Reading the interface of a minibinder for a Kaistia DUF2442 protein

The binder covers a patch of the DUF2442 domain-containing protein from Kaistia made of several strands, an adjoining loop and a short stretch of helix. Hydrophobic side chains lie across the strands, with acidic ones around the edges. The 75-residue minibinder faces this surface with its first and third helices. Nothing here has been made or tested, so all structures and binding effects are computed predictions.

Target sequence: MPQTAVTPDPRAIDVFVTEDMLLVGFADGRELSVPLAWSAKLLAGSEAARANCAILDEGARLSWPDLDEEIEVASLLRTR

Starting binder: RSLEEIVEEARRLFREKFSKYGDAAREVLRAFEEWLEAFAREVEGEEEELYIAKYEIEHAMFRFYRALKRLARAQ

The predicted pose of the binder on its target:
């Protein structure tokens, strides 16, 4: 479990997708990067479909409607 | 894939994604492009894996993106 000096606030406020990375910025100032291969749907998607991401549930969920993919932000935080 | 291709793709993606932010985008775009040019020059002077360079370019691009969004929200 990571030790932080900042009160956790796991609301995602920034999302950026490249051909091989999903990058997430949080309201508490943290940044998380994960390989795009974590999601077969994102990996298989076009650049435009990957870029079409909505941040939902006040930062708790990421949605890519063109790829029928949704990721709970908490699940990304649990993997490290 | 060559370093030049990685650099050009990063430049294209950043310009395309943030063109809607007007003058704030122009300043951040200039800063990102200046960083990118300096970074790429150092990679060509060293034998580094292109994977490592791409990783660093992607993370820098994200930090410039976040800076742009903060500036855009300041109004």
């Amino acid at each position: 479990m990571p030790q932080t000096a900042v009160t956790p606030d796991p609301r995602a406020i920034d999302v950026f997708v490249t051909e091989d990375m999903l990058l997430v910025g949080f309201a508490d100032g943290r940044e998380l990067s994960v390989p795009l291969a974590w999601s077969a749907k994102l990996l298989a998607g076009s650049e435009a479909a990957r870029a079409n991401c909505a941040i939902l549930d006040e930062g708790a969920r990421l949605s890519w409607p063109d790829l029928d993919e949704e990721i709970e932000v908490a699940s990304l935080l649990r993997t490290r | 894939r060559s370093l030049e291709e990685i650099v050009e793709e990063a430049r294209r993606l950043f310009r395309e994604k943030f063109s809607k932010y007007g003058d704030a985008a122009r300043e951040v775009l200039r800063a990102f492009e200046e960083w990118l040019e300096a970074f790429a020059r150092e990679v060509e002077g060293e034998e580094e894996e292109l994977y490592i360079a791409k990783y660093e370019i992607e993370h820098a691009m994200f930090r410039f993106y976040r800076a742009l969004k903060r500036l855009a929200r300041a109004q």

Each candidate is compared with the parent sequence, meaning the best design so far. Mutations are always in the binder, and the residues they contact belong to the target.

1. Tyr55→Asp changes a third-helix residue that only grazes target Met21 and Ser33. In a word, the prediction is neutral, and the parent stays. The aspartate still brushes Met21. Such a marginal contact probably leaves little to lose, even when a ring gives way to a small acid.

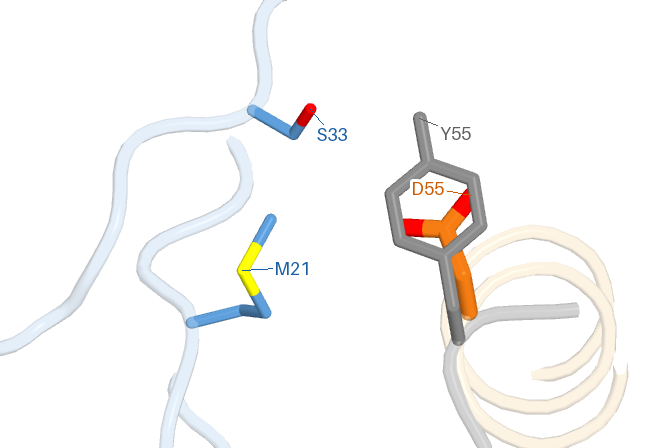
Tyr55→Asp beside target Met21 and Ser33, with the old side chain gray, the new one orange and target residues blue. Each close-up shows one of several predicted models, with close polar atoms joined by dashes; the discussion ignores those that don't recur across predictions.

2. Phe62→Tyr and Arg66→Met both alter the third helix. Phe62 lies across target Asp14, Phe16, Leu23, Val24, Gly25 and Glu31, while Arg66 forms salt bridges with Asp14 and Glu31 and a hydrogen bond to the Phe26 backbone. Binding-wise, this candidate is predicted to be severely impaired, and it is dropped. No reliable bound arrangement emerges. Burying a hydroxyl or removing the charge between two acids could each be costly.

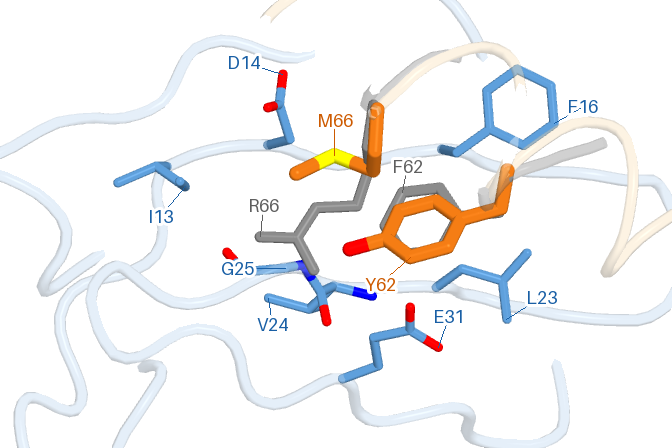
Phe62→Tyr and Arg66→Met with target Asp14, Phe16, Leu23 and Glu31.

3. Arg12→Lys, Lys54→Phe and Phe62→Tyr come together. Arg12, in the first helix, pairs with target Glu47; Lys54, in the third, pairs with Glu19 and Asp20; Phe62 covers the strands. Relative to the parent, which is kept, the modelled association is greatly weakened. Again the binder's placement is uncertain. Tyr62 is common to this candidate and the previous one, making it a suspect, although each also removes a positive charge facing target acids.

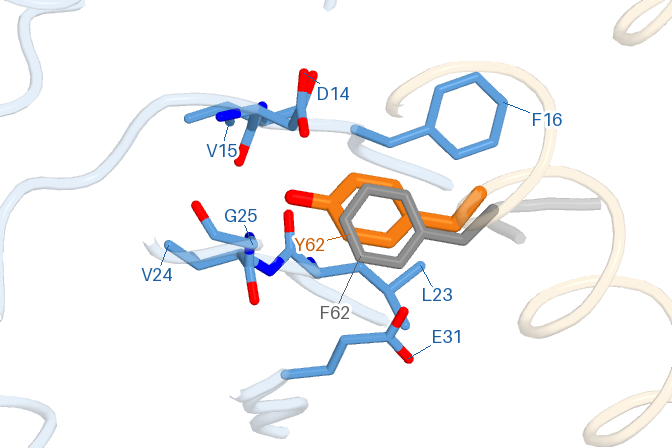
Phe62→Tyr overlaid on the parent's pose, with target Phe16, Leu23, Val24 and Gly25.

4. Met61→Phe replaces a flexible third-helix side chain resting against target Phe16. The resulting interface is predicted to bind worse, so methionine stays. The new ring still meets Phe16, but binder Tyr65 loses its contact with that residue. A rigid ring may crowd a space that several binder side chains share.

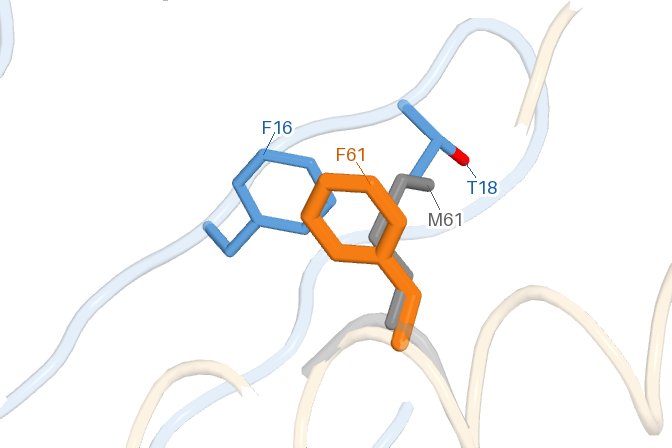
Met61→Phe near target Phe16 and Thr18.

5. Glu9→Arg and Lys17→Tyr are both in the first helix. Glu9 sits near the like charge of target Glu47, and Lys17 leans against Phe16. The predicted effect on target engagement is an improvement, and this becomes the parent sequence. Arg9 forms a salt bridge with Glu19. Tyr17 contacts Phe16 and Ala51 and hydrogen bonds to the Val17 backbone, while binder Leu13 now also reaches Thr18 and Glu47. Better charge matching and a ring with a polar tip both plausibly help, but their shares cannot be separated.

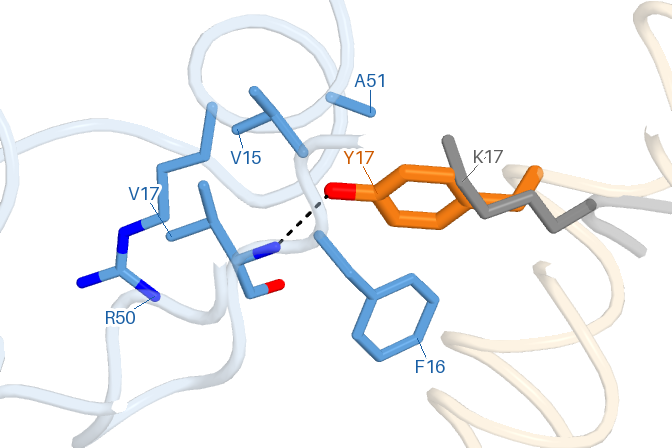
Lys17→Tyr with target Phe16, Val17 and Ala51.

6. Tyr55→Thr, Glu58→Tyr and Tyr65→Phe run along the third helix. Tyr55 skims target Met21, Glu58 hydrogen bonds to Thr18 close to Asp20, and Tyr65 lies against Phe16. The one-word forecast is worse, and none is kept. Thr55 meets Met21, Phe65 retains Phe16, and Tyr58 spreads over Thr18, Glu19 and Met21, hydrogen bonding to Glu19. However, binder Arg1 loses its salt bridge to Glu19, and binder Lys54 its packing there. The new ring may displace useful neighbours.

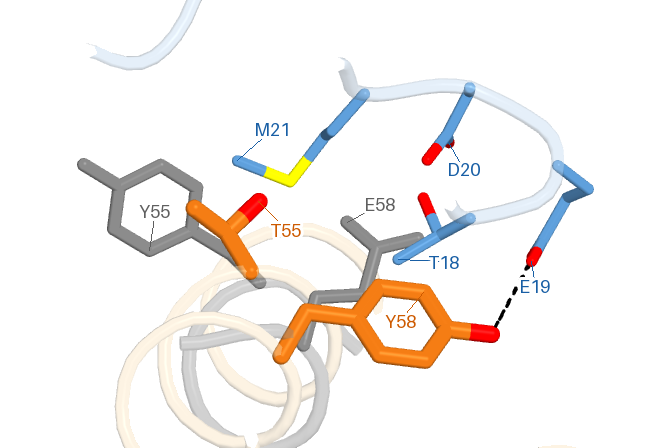
Glu58→Tyr and Tyr55→Thr beside target Thr18, Glu19, Asp20 and Met21.

7. Glu16→Leu changes a first-helix residue touching target Ala48. In binding terms the candidate is predicted to be improved, and it becomes the parent. Leu16 settles against Glu47 and Ala51, although binder Lys69 loses some contact with Asp14. Leucine likely suits the small nonpolar alanines of this target helix, and it removes a negative charge from the vicinity of Glu47.

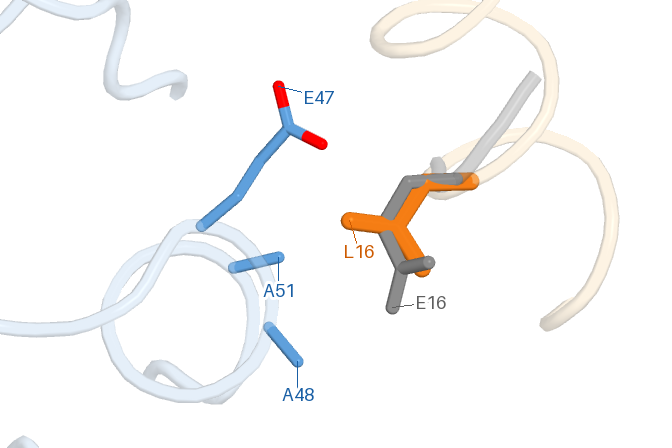
Glu16→Leu facing target Glu47, Ala48 and Ala51.

8. Leu13→Lys alters the first-helix residue nestled among target Phe16, Thr18 and Glu47. Compared with the parent, the computed association is much weaker, so leucine stays. Lys13 keeps Phe16 and forms a salt bridge with Glu47, but the Thr18 contact disappears, as does binder Arg12's bridge to Glu47. The lysine seems merely to take over an existing ion pair while putting charge where a nonpolar group fits better.

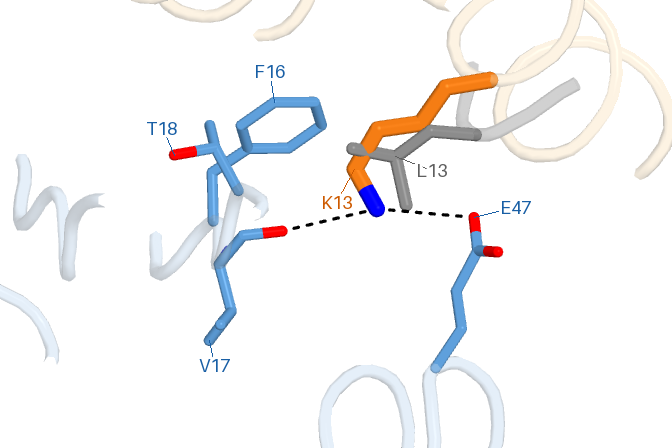
Leu13→Lys among target Phe16, Thr18 and Glu47.

9. Tyr55→Lys, Glu58→Pro and Met61→Tyr return to the third helix. Tyr55 has no stable partner in this parent, Glu58 hydrogen bonds to target Thr18, and Met61 touches Phe16. The interface is expected to bind far worse, and the candidate is discarded. No dependable complex is modelled. Proline can disrupt a helix, and a ring at position 61 was already unfavourable in candidate 4, so either could contribute.

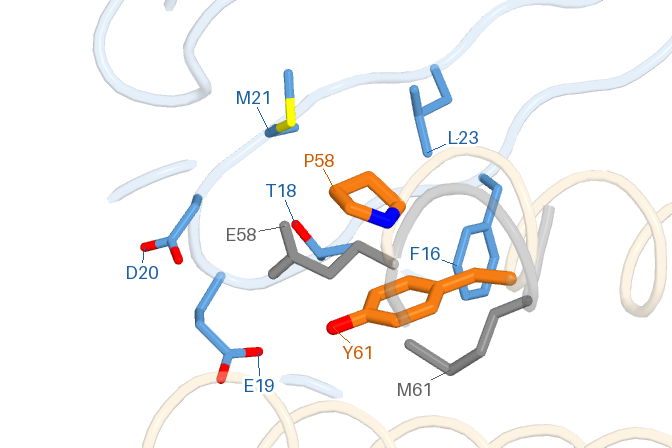
Glu58→Pro and Met61→Tyr with target Phe16, Thr18 and Asp20.

10. Tyr65→Phe, now alone, removes the hydroxyl from a ring lying against target Phe16. Predicted engagement is comparable to that of the parent, which is retained. Phe65 keeps the contact, and binder Arg70 gains a salt bridge to Asp14 without evident benefit. The hydroxyl appears dispensable, suggesting that the setback in candidate 6 came from the other mutations.

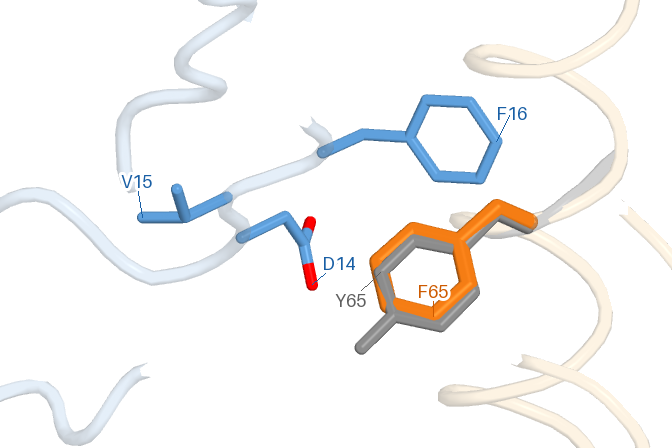
Tyr65→Phe near target Asp14, Val15 and Phe16.

11. Tyr65→Val puts a much smaller side chain at the same contact with target Phe16. Summed up in a word, the computed outcome is neutral, and tyrosine remains. Valine still reaches Phe16, so a modest nonpolar contact seems sufficient here.

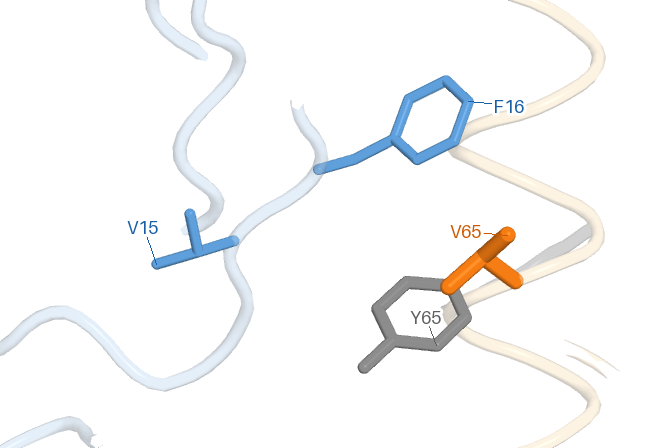
Tyr65→Val beside target Val15 and Phe16.

12. Leu13→Phe and Leu16→Glu change the leucine among target Phe16, Thr18 and Glu47 and the one against Glu47 and Ala51. As for binding, the candidate is predicted to be badly impaired and is set aside. Phe13 misses Thr18, and Glu16 brings like charge near Glu47. Binder Arg12 loses its salt bridge, and binder Tyr17 and Lys20 lose hydrogen bonds to the target backbone. Undoing candidate 7 probably accounts for some of this, and the bulky ring may also unseat the first helix.

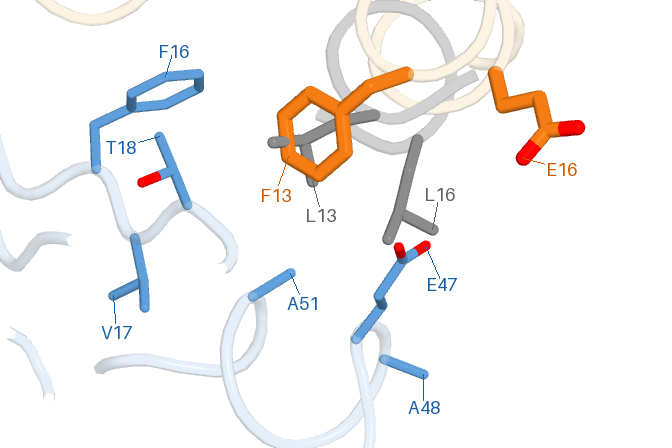
Leu13→Phe and Leu16→Glu with target Phe16, Thr18, Glu47 and Ala51.

13. Leu16→Lys comes with Arg63→Met. Leu16 contacts target Glu47 and Ala51, while Arg63, in the third helix, now only skirts Glu31. Against the parent, the modelled association weakens, and neither is adopted. Lys16 lies along Glu47, Ala48 and Ala51 without forming a salt bridge, Met63 remains marginal, and binder His59 loses Leu23. The contacts do not clearly explain the decline.

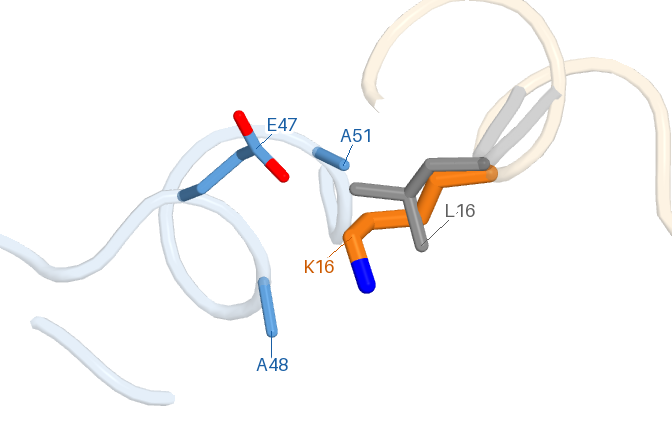
Leu16→Lys along target Glu47, Ala48 and Ala51.

14. Leu16→Ile, Glu58→Asp and Tyr65→Met alter the contacts with the target helix, Thr18 and Phe16, respectively. This interface is predicted to bind less well, so the parent stands. Asp58 preserves the Thr18 hydrogen bond and adds Met21, but Ile16 and Met65 reach their partners only faintly. Binder Leu13 loses Phe16, and binder Lys54 its packing against Glu19. Several loosened contacts may add up.

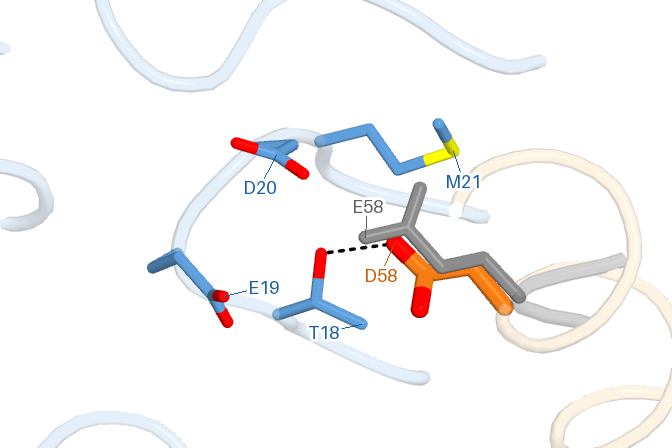
Glu58→Asp beside target Thr18, Asp20 and Met21.

15. Leu13→Tyr places an aromatic ring where leucine meets target Phe16, Thr18 and Glu47. Predicted engagement is sharply reduced, and the mutation is dropped. Tyr13 keeps Thr18 and Glu47 and reaches Glu19, hydrogen bonding to its backbone, but no longer touches Phe16. The ring is probably too large for the space leucine fills, and a new hydrogen bond does not compensate.

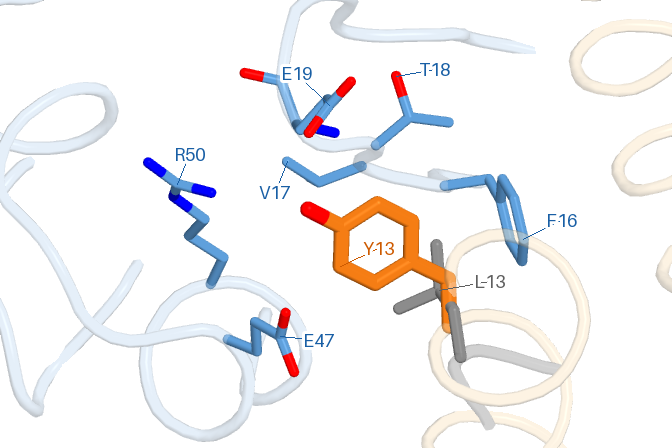
Leu13→Tyr with target Phe16, Thr18, Glu19 and Glu47.

16. Lys54→Tyr, His59→Arg and Phe62→Met all lie in the third helix. Lys54 pairs with target Glu19 and Asp20, His59 rests against Met21 and Leu23, and Phe62 spans the strands. The prediction, in brief, is far worse, and the parent continues. Tyr54 trades the salt bridges for a hydrogen bond to Asp20, and Arg59 only grazes Glu31. Met62 retains Phe16, Leu23 and Val24 but misses Asp14, Gly25 and Glu31. Lost charge pairing and thinner coverage are both plausible causes.

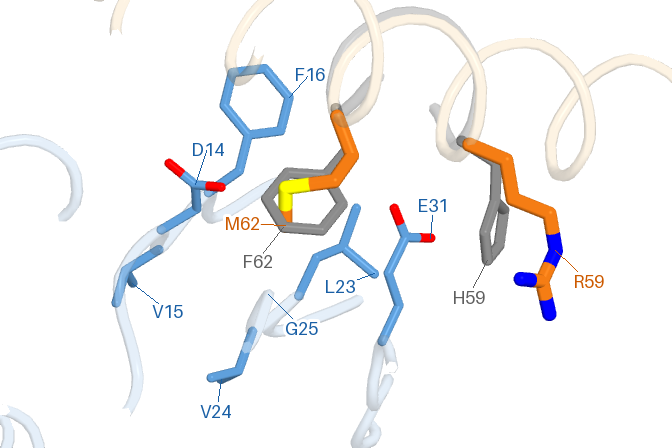
Phe62→Met and His59→Arg with target Phe16, Leu23, Val24 and Glu31.

17. Arg12→Asn and Leu13→Lys change the salt-bridge partner of target Glu47 and the adjacent leucine touching Phe16, Thr18 and Glu47. Binding-wise, the model finds the candidate heavily impaired, and it is not kept. Asn12 has no lasting contact. Lys13 pairs with Glu47 and hydrogen bonds to the Val17 backbone, but again loses Thr18. With no Arg12 to compete against, lysine still fares poorly, which suggests that it is ill suited to the site itself.

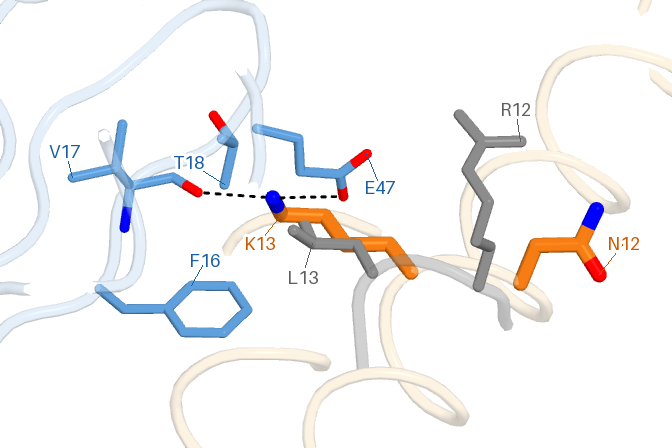
Leu13→Lys and Arg12→Asn with target Phe16, Val17, Thr18 and Glu47.

18. Arg12→Lys, Tyr55→Phe and Phe62→Ala alter the partner of target Glu47, a residue with no stable contact, and the ring over the strands. Relative to the parent, the predicted association is far weaker, and all are discarded. Lys12 does not maintain the salt bridge, Phe55 picks up Met21, and Ala62 reaches only Phe16 and Leu23. Binder Arg66 also loses Gly25. Removing the ring likely leaves a gap, though the lost ion pair may matter too.

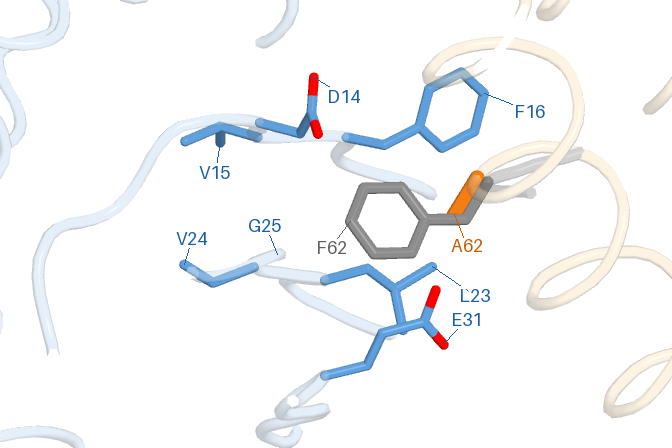
Phe62→Ala over target Phe16, Leu23, Val24 and Gly25.

19. Leu13→Ile, Glu27→Pro and Arg66→Lys affect one helix each. Leu13 touches target Phe16, Thr18 and Glu47, and Glu27, in the second helix, makes no regular contact. Arg66 bridges Asp14 and Glu31 and hydrogen bonds to the Phe26 backbone. The interface is predicted to bind better, and this becomes the parent. Ile13 keeps leucine's partners, and Pro27 stays clear of the target. Lys66 touches Asp14 and pairs with Glu31, giving up the other polar links. Binder Arg9 adds packing against Glu19, while binder Lys54 loses its own and binder Leu16 leaves Ala51. These contacts do not explain the gain, and no single mutation can be credited.

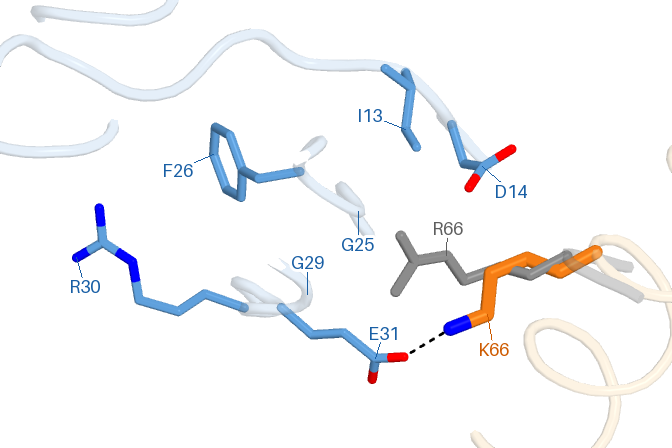
Arg66→Lys near target Asp14, Gly25, Phe26 and Glu31.

Candidate 19 is the best design overall, carrying Glu9→Arg, Leu13→Ile, Glu16→Leu, Lys17→Tyr, Glu27→Pro and Arg66→Lys. Its interface is modelled with confidence, and it is predicted to bind far better than the starting binder.

Final binder: RSLEEIVERARRIFRLYFSKYGDAARPVLRAFEEWLEAFAREVEGEEEELYIAKYEIEHAMFRFYKALKRLARAQ

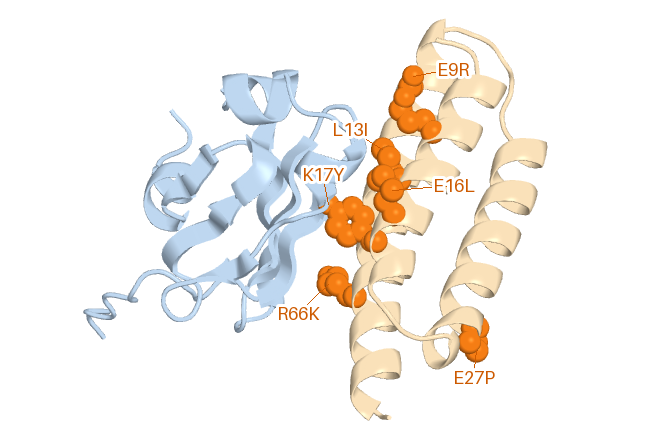
The final complex, with the target pale blue, the binder pale orange and side chains that differ from the start shown as orange spheres.

The predictions favor a close nonpolar fit around target Phe16. On the binder, that means leucine or isoleucine at 13, methionine rather than a ring at 61, and phenylalanine across the strands at 62, although position 62 was only varied alongside other mutations. Leucine at 16 suits the target helix, and tyrosine at 17 offers both packing and a backbone hydrogen bond. Position 65 accepts tyrosine, phenylalanine or valine, and marginal position 55 tolerates aspartate.

Around this core, the favored designs answer target acids with positive binder side chains: Arg9 for Glu19, Arg12 for Glu47, Lys54 for Glu19 and Asp20, Lys66 for Glu31, and Lys69 for Asp14. They also retain binder Glu58 and its hydrogen bond to target Thr18. The predictions argue against charge or aromatic bulk at 13, an acid at 16 and, more tentatively, proline or a ring at 58. They also disfavor gaining a polar contact at the cost of the packing around it.